# Tuning a nanobody against a death-on-curing toxin

Near the end of the target chain sits a tyrosine, an aromatic ring flanked by an aspartate and a glutamate. It belongs to a type II toxin-antitoxin system toxin of the death-on-curing family, from Bacillaceae. The binder is a nanobody, with binding loops CDR1, CDR2 and CDR3.

Target: MKFEYLTYEDIIDIHDLALERYGGLQGHDKGCIEAKVAMPQEGFGDFEYYPRLFQKAAVYMYFITINHCFKDGNKRSGYLAASTFLNLNGYRIIVGNEELFNKCIEIADKKSRPILEDVEMWLEKYSEIYDYENDLDV

Starting nanobody: QVQLQESGGGLVQPGGSLRLSCIASGRTRLIRGIGWFRQVPGKERTFVSGINWRDESTYYVNSVKGRFTISRDRAKNTVYLQMNSLKPEDTAVYYCAAIHMVLEHEYWGQGTQVTVSS

Backbone model:
Amino acid sequence: MKFEYLTYEDIIDIHDLALERYGGLQGHDKGCIEAKVAMPQEGFGDFEYYPRLFQKAAVYMYFITINHCFKDGNKRSGYLAASTFLNLNGYRIIVGNEELFNKCIEIADKKSRPILEDVEMWLEKYSEIYDYENDLDV
Amino acid sequence: QVQLQESGGGLVQPGGSLRLSCIASGRTRLIRGIGWFRQVPGKERTFVSGINWRDESTYYVNSVKGRFTISRDRAKNTVYLQMNSLKPEDTAVYYCAAIHMVLEHEYWGQGTQVTVSS
Repeated sequence: MKFEYLTYEDIIDIHDLALERYGGLQGHDKGCIEAKVAMPQEGFGDFEYYPRLFQKAAVYMYFITINHCFKDGNKRSGYLAASTFLNLNGYRIIVGNEELFNKCIEIADKKSRPILEDVEMWLEKYSEIYDYENDLDV
Repeated sequence: QVQLQESGGGLVQPGGSLRLSCIASGRTRLIRGIGWFRQVPGKERTFVSGINWRDESTYYVNSVKGRFTISRDRAKNTVYLQMNSLKPEDTAVYYCAAIHMVLEHEYWGQGTQVTVSS
């Protein structure tokens, strides 16, 4: 019920690190990003449009990928946002960044684009409870 | 995005104590944890102690258990390494490092020298 959400600054940090690792041009539409920050919590009254944890993770991944709020790095920012949101809420994704990127390629391709529920189910299938003992393990 | 600054190193006699500080600044919300590493000239950097950012679980290499204590001051955004019962083999440059949730990106401090000698 009470989840920890990404902030605007979190999304910008995610994007900055994605560009540092994978390259690309800086630039974004602030209002577009603010809308993505708000989206996982949207609803009417007490009703949430996206009430489930993995559904919210899918919202980050899906809409950051397709709405092009950034000049570059939208796919990378999409799956890294989903991954980071899950980490903040006690889960980690167990497939690698290449598989996550390929899923975002599918999301971005209008011919093969899954529905949001498919992305939710995929994220849940490939996530596990976070193991804190391995965070700083040598 | 994240900057780390160590302090507290110095020269101490065997059996003595030092407290190292690591001040974290910048955007620290998505840091997974902060740890201390040490390096002796000509050798690779090795893990000493770490603290998880979210639940504050602590970790130690066996050679320092019972002698070193890692802790965090949330208000000062600072991690401490209390080093007691110091031995000559603890002599090294000590580095603070932060591991970011995003891509496990690593941020490193510049290091502080600890010398344990008669």

All structures and changes in binding described here are predictions, not measurements. Residues are numbered sequentially along each chain, without an antibody numbering scheme. Substitutions are always in the nanobody, and each mutant is built from and compared with the current lead, initially the starting design.

## L30Y

Problem: Is L30Y, in CDR1, likely to hurt the interaction?

Solution: Yes, it likely hurts a great deal. The binder's Leu30 rests against target Asp10, Thr84 and Leu88. Tyrosine hydrogen-bonds to target Asp10 and Asp13 but leaves Thr84 and Leu88, suggesting that polar bonds cannot replace this nonpolar fit.

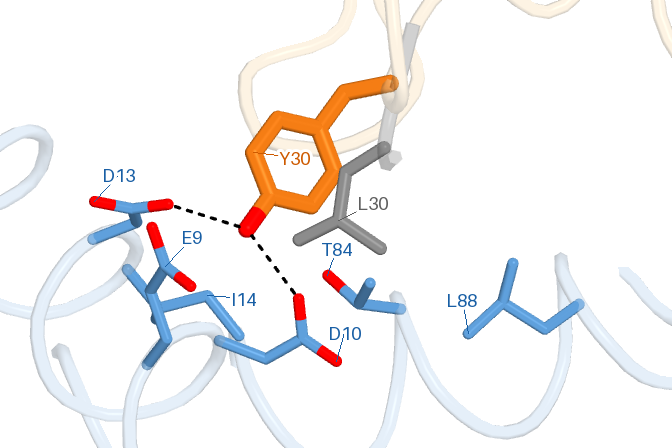
L30Y near target Asp10, Asp13, Thr84 and Leu88, with the old side chain gray, the new one orange and target residues blue. These views use one predicted model apiece and draw its polar contacts as dashes; the text follows the consensus of the predictions, so the two can differ.

## R29I, R32M, N52H and L103V

Problem: What do these substitutions, spanning all three loops, mean for binding?

Solution: Predicted binding becomes far weaker, and the mutant cannot be placed reliably. In the current lead, Arg29 forms salt bridges with target Glu4 and Asp10, Arg32 and Asn52 engage target Asp135, and Leu103 lies against target Arg21, Tyr22 and Leu80. Removing positive charge opposite acids may be costly, but no substitution can be singled out.

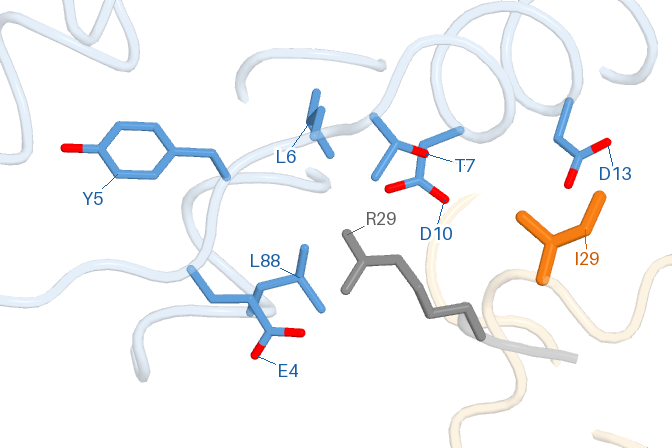
R29I, overlaid on the earlier pose, near target Glu4, Tyr5 and Asp10.

## H105D

Problem: How does H105D, in CDR3, alter recognition of the target?

Solution: Modelled recognition worsens. Histidine touches target Leu17, whereas aspartate forms a salt bridge with target Arg21. The binder's Val102 also loses target Ile14. An exposed ion pair may be worth less than covering these hydrophobic side chains.

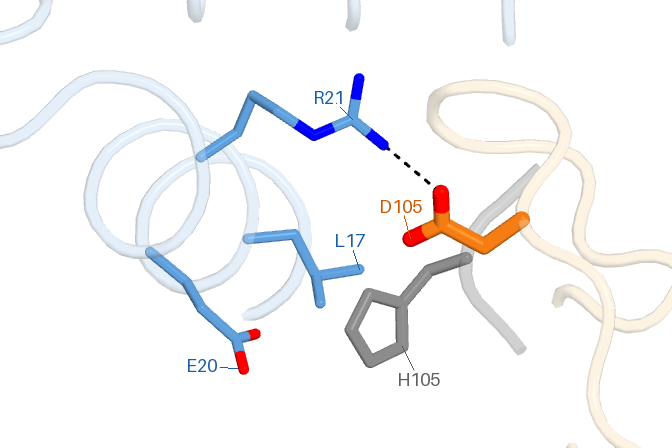
H105D beside target Leu17, Glu20 and Arg21.

## L30A, G33N, N52L and R54Q

Problem: Is binding preserved with these CDR1 and CDR2 substitutions?

Solution: No, predicted binding is greatly reduced, with no trustworthy pose. The mutant shortens Leu30, enlarges Gly33 beside target Leu136, removes Asn52's hydrogen bond to target Asp135, and replaces Arg54, which leans on target Leu88 and Tyr132. Any of these could contribute.

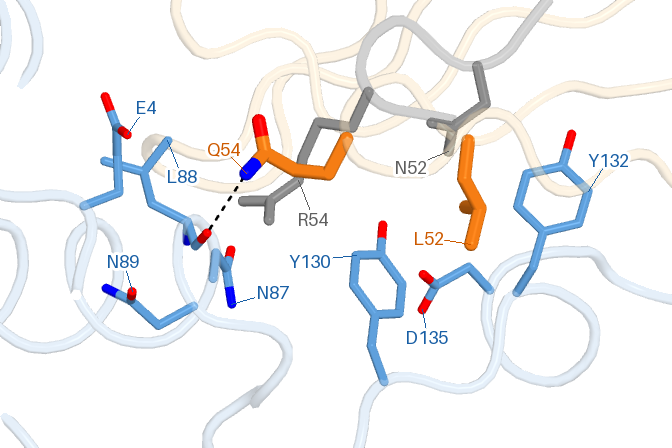
R54Q and N52L near target Leu88, Tyr132 and Asp135.

## N52G

Problem: Should we expect N52G, in CDR2, to hurt the interaction?

Solution: No, it should actually help. Glycine gives up the hydrogen bond to target Asp135 and only grazes target Glu133 and Leu136. The binder's Arg32, however, now bonds to the backbone of target Tyr132 and touches its side of the interface, including Leu136. Removing a side chain may let the target's tail settle closer. This mutant becomes the current lead.

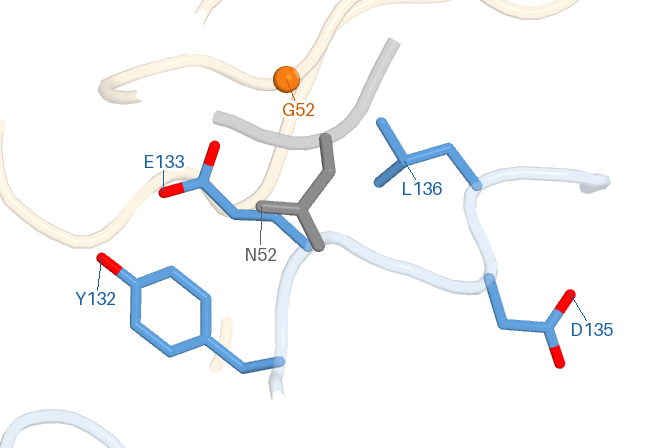
N52G near target Glu133, Asp135 and Leu136.

## R32Y

Problem: What consequence does R32Y, in CDR1, have for binding?

Solution: Binding is predicted to weaken. Tyrosine hydrogen-bonds to target Tyr130 and touches Tyr132 and Asp135, but loses arginine's contact with target Leu136 and its bond to the Tyr132 backbone. A rigid ring may fit this space less comfortably.

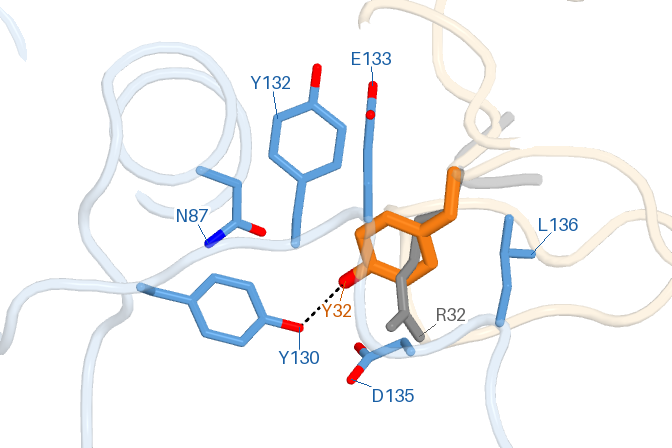
R32Y among target Tyr130, Tyr132, Asp135 and Leu136.

## R29I, G52T, E56D and Y59F

Problem: How does this set of CDR1 and CDR2 substitutions affect recognition?

Solution: Predicted recognition worsens sharply, and no dependable complex emerges. Isoleucine cannot make Arg29's salt bridges, and phenylalanine lacks the hydroxyl that links Tyr59 to the backbone of target Glu133. Threonine adds bulk at position 52, while Glu56 only brushed that same target glutamate. Their effects cannot be separated.

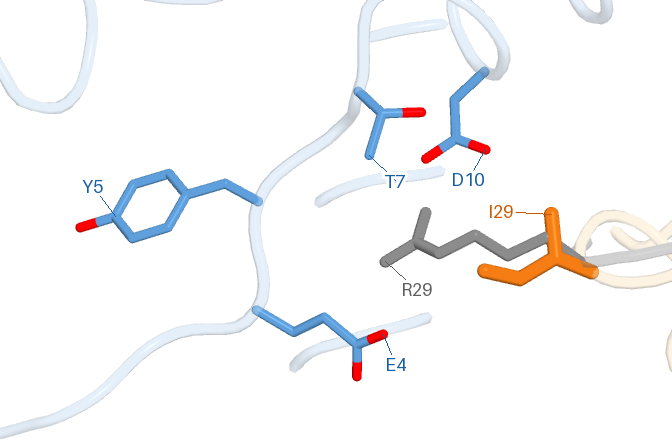
R29I, superimposed on the earlier pose, near target Glu4, Tyr5, Thr7 and Asp10.

## R32E, G33L, H100L and M101L

Problem: Does binding survive these CDR1 and CDR3 substitutions?

Solution: It is predicted to be reduced. The binder's Glu32 puts negative charge near target Asp135, and Leu100 loses histidine's hydrogen bond to target Asp13. Binder Leu33 gains contact with target Leu136, and Leu101 keeps target Leu88 while trading Tyr132 for Asn87 and Tyr130. The unchanged Leu30 also leaves its target patch, so repulsion and displacement are both plausible causes.

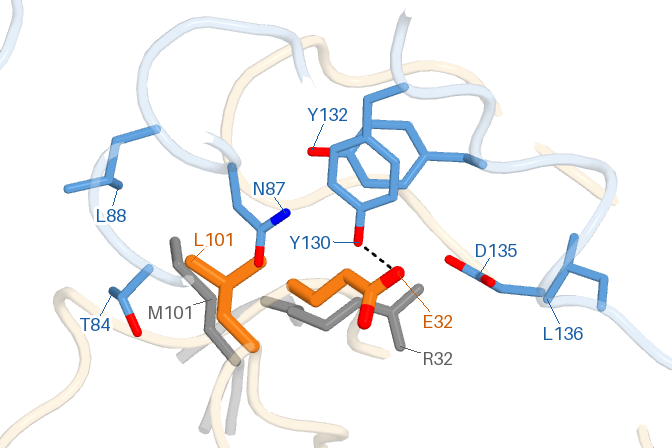
R32E and M101L near target Leu88, Tyr130, Tyr132 and Asp135.

## R32I

Problem: Is R32I likely to harm the interaction?

Solution: No, the predicted interaction stays about the same. Isoleucine cannot bond to the backbone of target Tyr132, but it keeps arginine's contacts with that residue and target Leu136. Positive charge at this CDR1 position therefore seems dispensable. The current lead keeps Arg32.

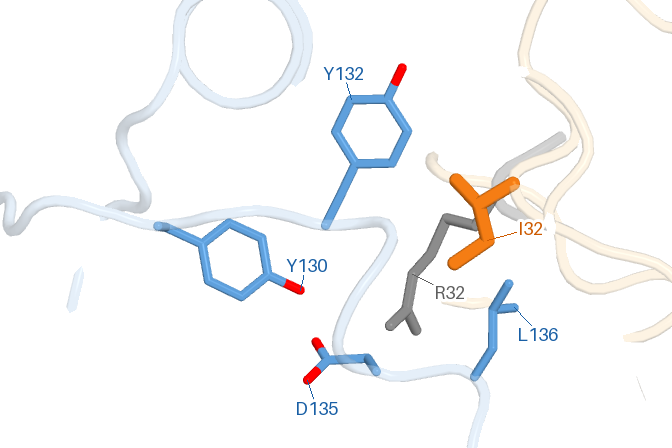
R32I beside target Tyr132 and Leu136.

## G52E

Problem: What does G52E do to binding?

Solution: Computed binding becomes weaker. Glutamate reaches target Tyr132, but the binder's Arg32 loses its bond to that residue's backbone and its contact with target Leu136. Added bulk, and an acid facing an acidic stretch, may both be unwelcome.

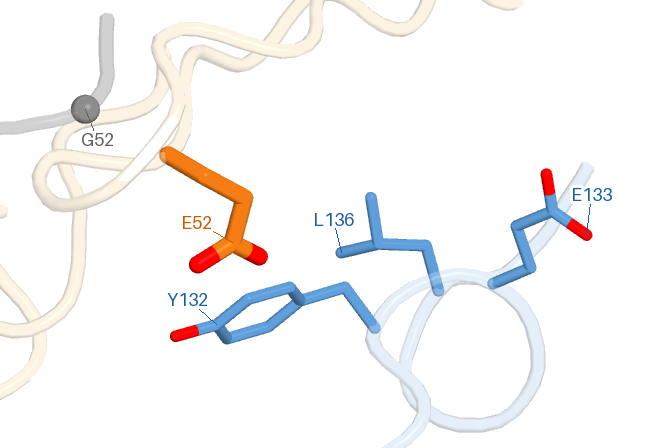
G52E near target Tyr132, Glu133 and Leu136.

## V102T

Problem: How does V102T, in CDR3, change recognition?

Solution: Modelled recognition improves. Threonine has nearly valine's shape and keeps its contacts with target Ile14, Leu17 and Leu80, while its hydroxyl hydrogen-bonds to target Thr84. It apparently finds a polar partner without spoiling the fit. The binder's Arg32 also regains its salt bridge to target Asp135. The current lead now carries N52G and V102T.

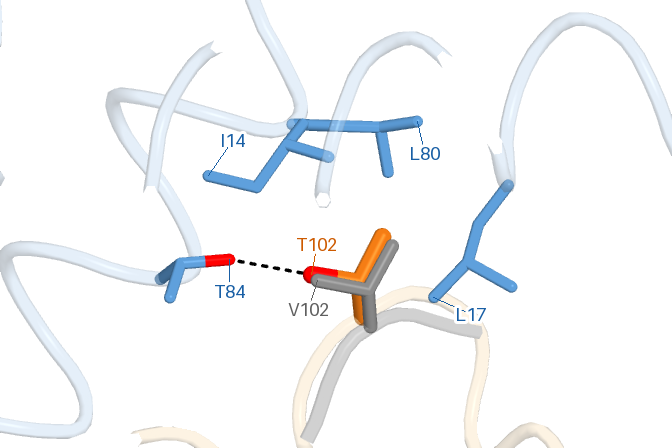
V102T among target Ile14, Leu17, Leu80 and Thr84.

## G50R

Problem: Is binding preserved in the CDR2 mutant G50R?

Solution: No, predicted binding falls. Glycine scarcely reaches target Leu136, whereas arginine presses against it and pairs with target Asp137. Yet the binder's Phe47 loses target Asp137, and its Tyr59 loses target Glu133. The long side chain probably disturbs its neighbours' hold on the tail.

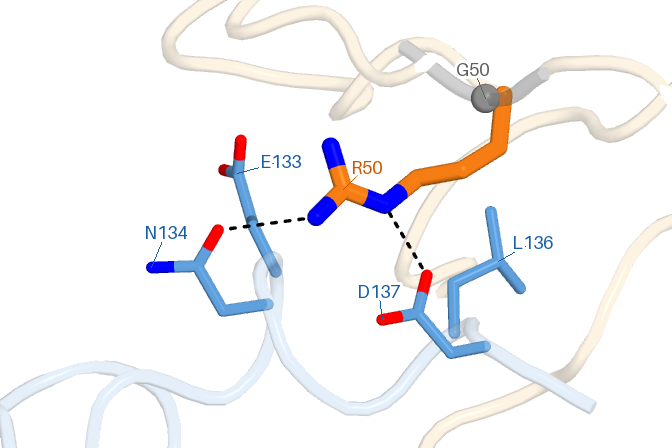
G50R near target Glu133, Leu136 and Asp137.

## T102L

Problem: Would T102L be expected to hurt the interaction?

Solution: Yes, it likely hurts it severely. Leucine still touches target Ile14, Leu80 and Thr84, but loses Leu17 and the hydrogen bond. Since valine also lacks a hydroxyl and is tolerated, size and shape probably matter too: this pocket seems to suit a small side chain branched near the backbone.

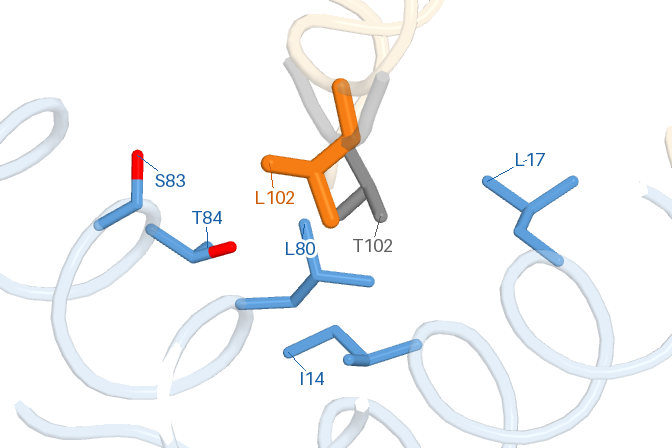
T102L among target Ile14, Leu17, Leu80 and Thr84.

## G52A

Problem: What follows for binding from G52A?

Solution: Binding is expected to weaken. The added methyl touches target Glu133, but the binder's Trp53 loses its backbone hydrogen bond to that residue, and its Asp55 and Tyr59 lose contact there too. Even one carbon seems to obstruct close approach, consistent with the asparagine and glutamate results.

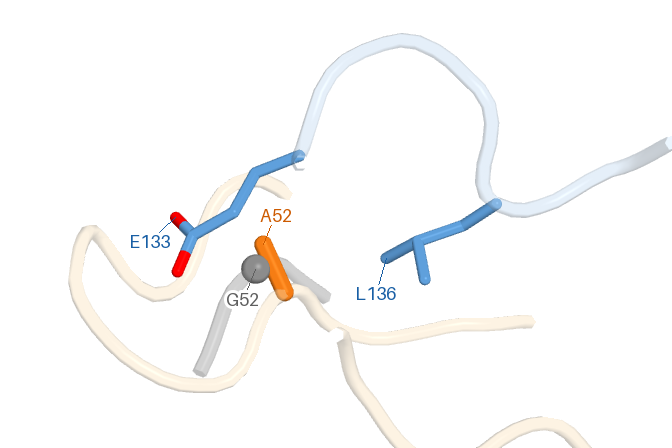
G52A beside target Glu133 and Leu136.

## D55R

Problem: How does D55R, in CDR2, alter recognition?

Solution: Predicted recognition is essentially unchanged. Aspartate sits near the like charges of target Asp131 and Glu133. Arginine forms a salt bridge with target Asp131 and keeps the backbone bond to Glu133, but the binder's Arg32 and Tyr59 lose contacts along the tail. Gains and losses may cancel, and the current lead keeps Asp55.

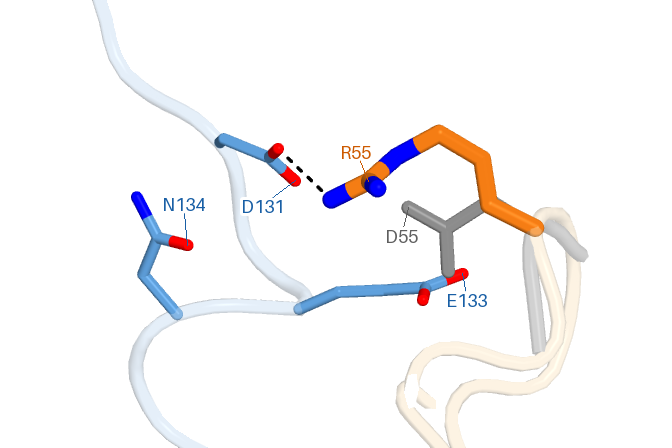
D55R near target Asp131 and Glu133.

## R27Y, I31L, R32N and R54K

Problem: Is binding preserved with these substitutions across CDR1 and CDR2?

Solution: It is predicted to be preserved and improved. The binder's Tyr27 trades arginine's salt bridge with target Asp16 for hydrogen bonds to target Thr7 and Asp10, lying along Glu9, Asp10 and Asp13. Binder Leu31, like isoleucine, only skims target Tyr132. Binder Asn32 gives up the salt bridge to target Asp135 but retains the bond to its backbone and contact with Tyr132, while Lys54 keeps the salt bridge to target Glu4. The tyrosine's broad contact may help, though no substitution is tested alone. All four are carried forward.

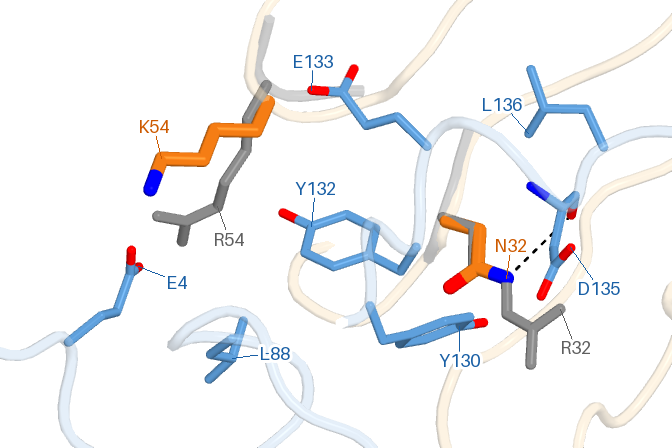
R32N and R54K near target Glu4, Tyr132 and Asp135.

## What this target wants

The best design carries R27Y, I31L, R32N, N52G, R54K and V102T. Its interface is modelled with confidence, and its predicted binding is far better than the starting nanobody's.

Final nanobody: QVQLQESGGGLVQPGGSLRLSCIASGYTRLLNGIGWFRQVPGKERTFVSGIGWKDESTYYVNSVKGRFTISRDRAKNTVYLQMNSLKPEDTAVYYCAAIHMTLEHEYWGQGTQVTVSS

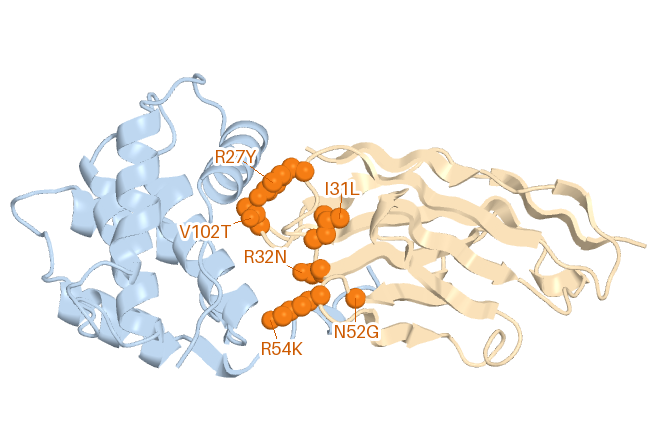
The final complex, with the target pale blue, the binder pale orange and side chains that differ from the start shown as orange spheres.

On the target's helices, the predictions favor a close hydrophobic fit. Binder Leu30 covers target Thr84 and Leu88, Thr102 sits among target Ile14, Leu17 and Leu80 with its hydroxyl on Thr84, and His105 lies against target Leu17. Binder Met101 and Leu103 extend this surface.

Around the acidic start of the target chain, the best model places positive charges at binder positions 29 and 54, opposite target Glu4, and a tyrosine at 27 along target Asp10 and Asp13. These preferences are less certain because they are only tested in combinations.

Along the target's tail, from Tyr132 to Val138, the predictions favor room: glycine at binder positions 50 and 52, letting CDR2 make backbone hydrogen bonds with target Glu133. Binder position 32 accepts arginine, isoleucine or, in combination, asparagine against target Tyr132.

The predictions disfavor tyrosine at binder positions 30 and 32, leucine at 102, added bulk at 50 and 52, and new salt bridges that cost existing close contacts.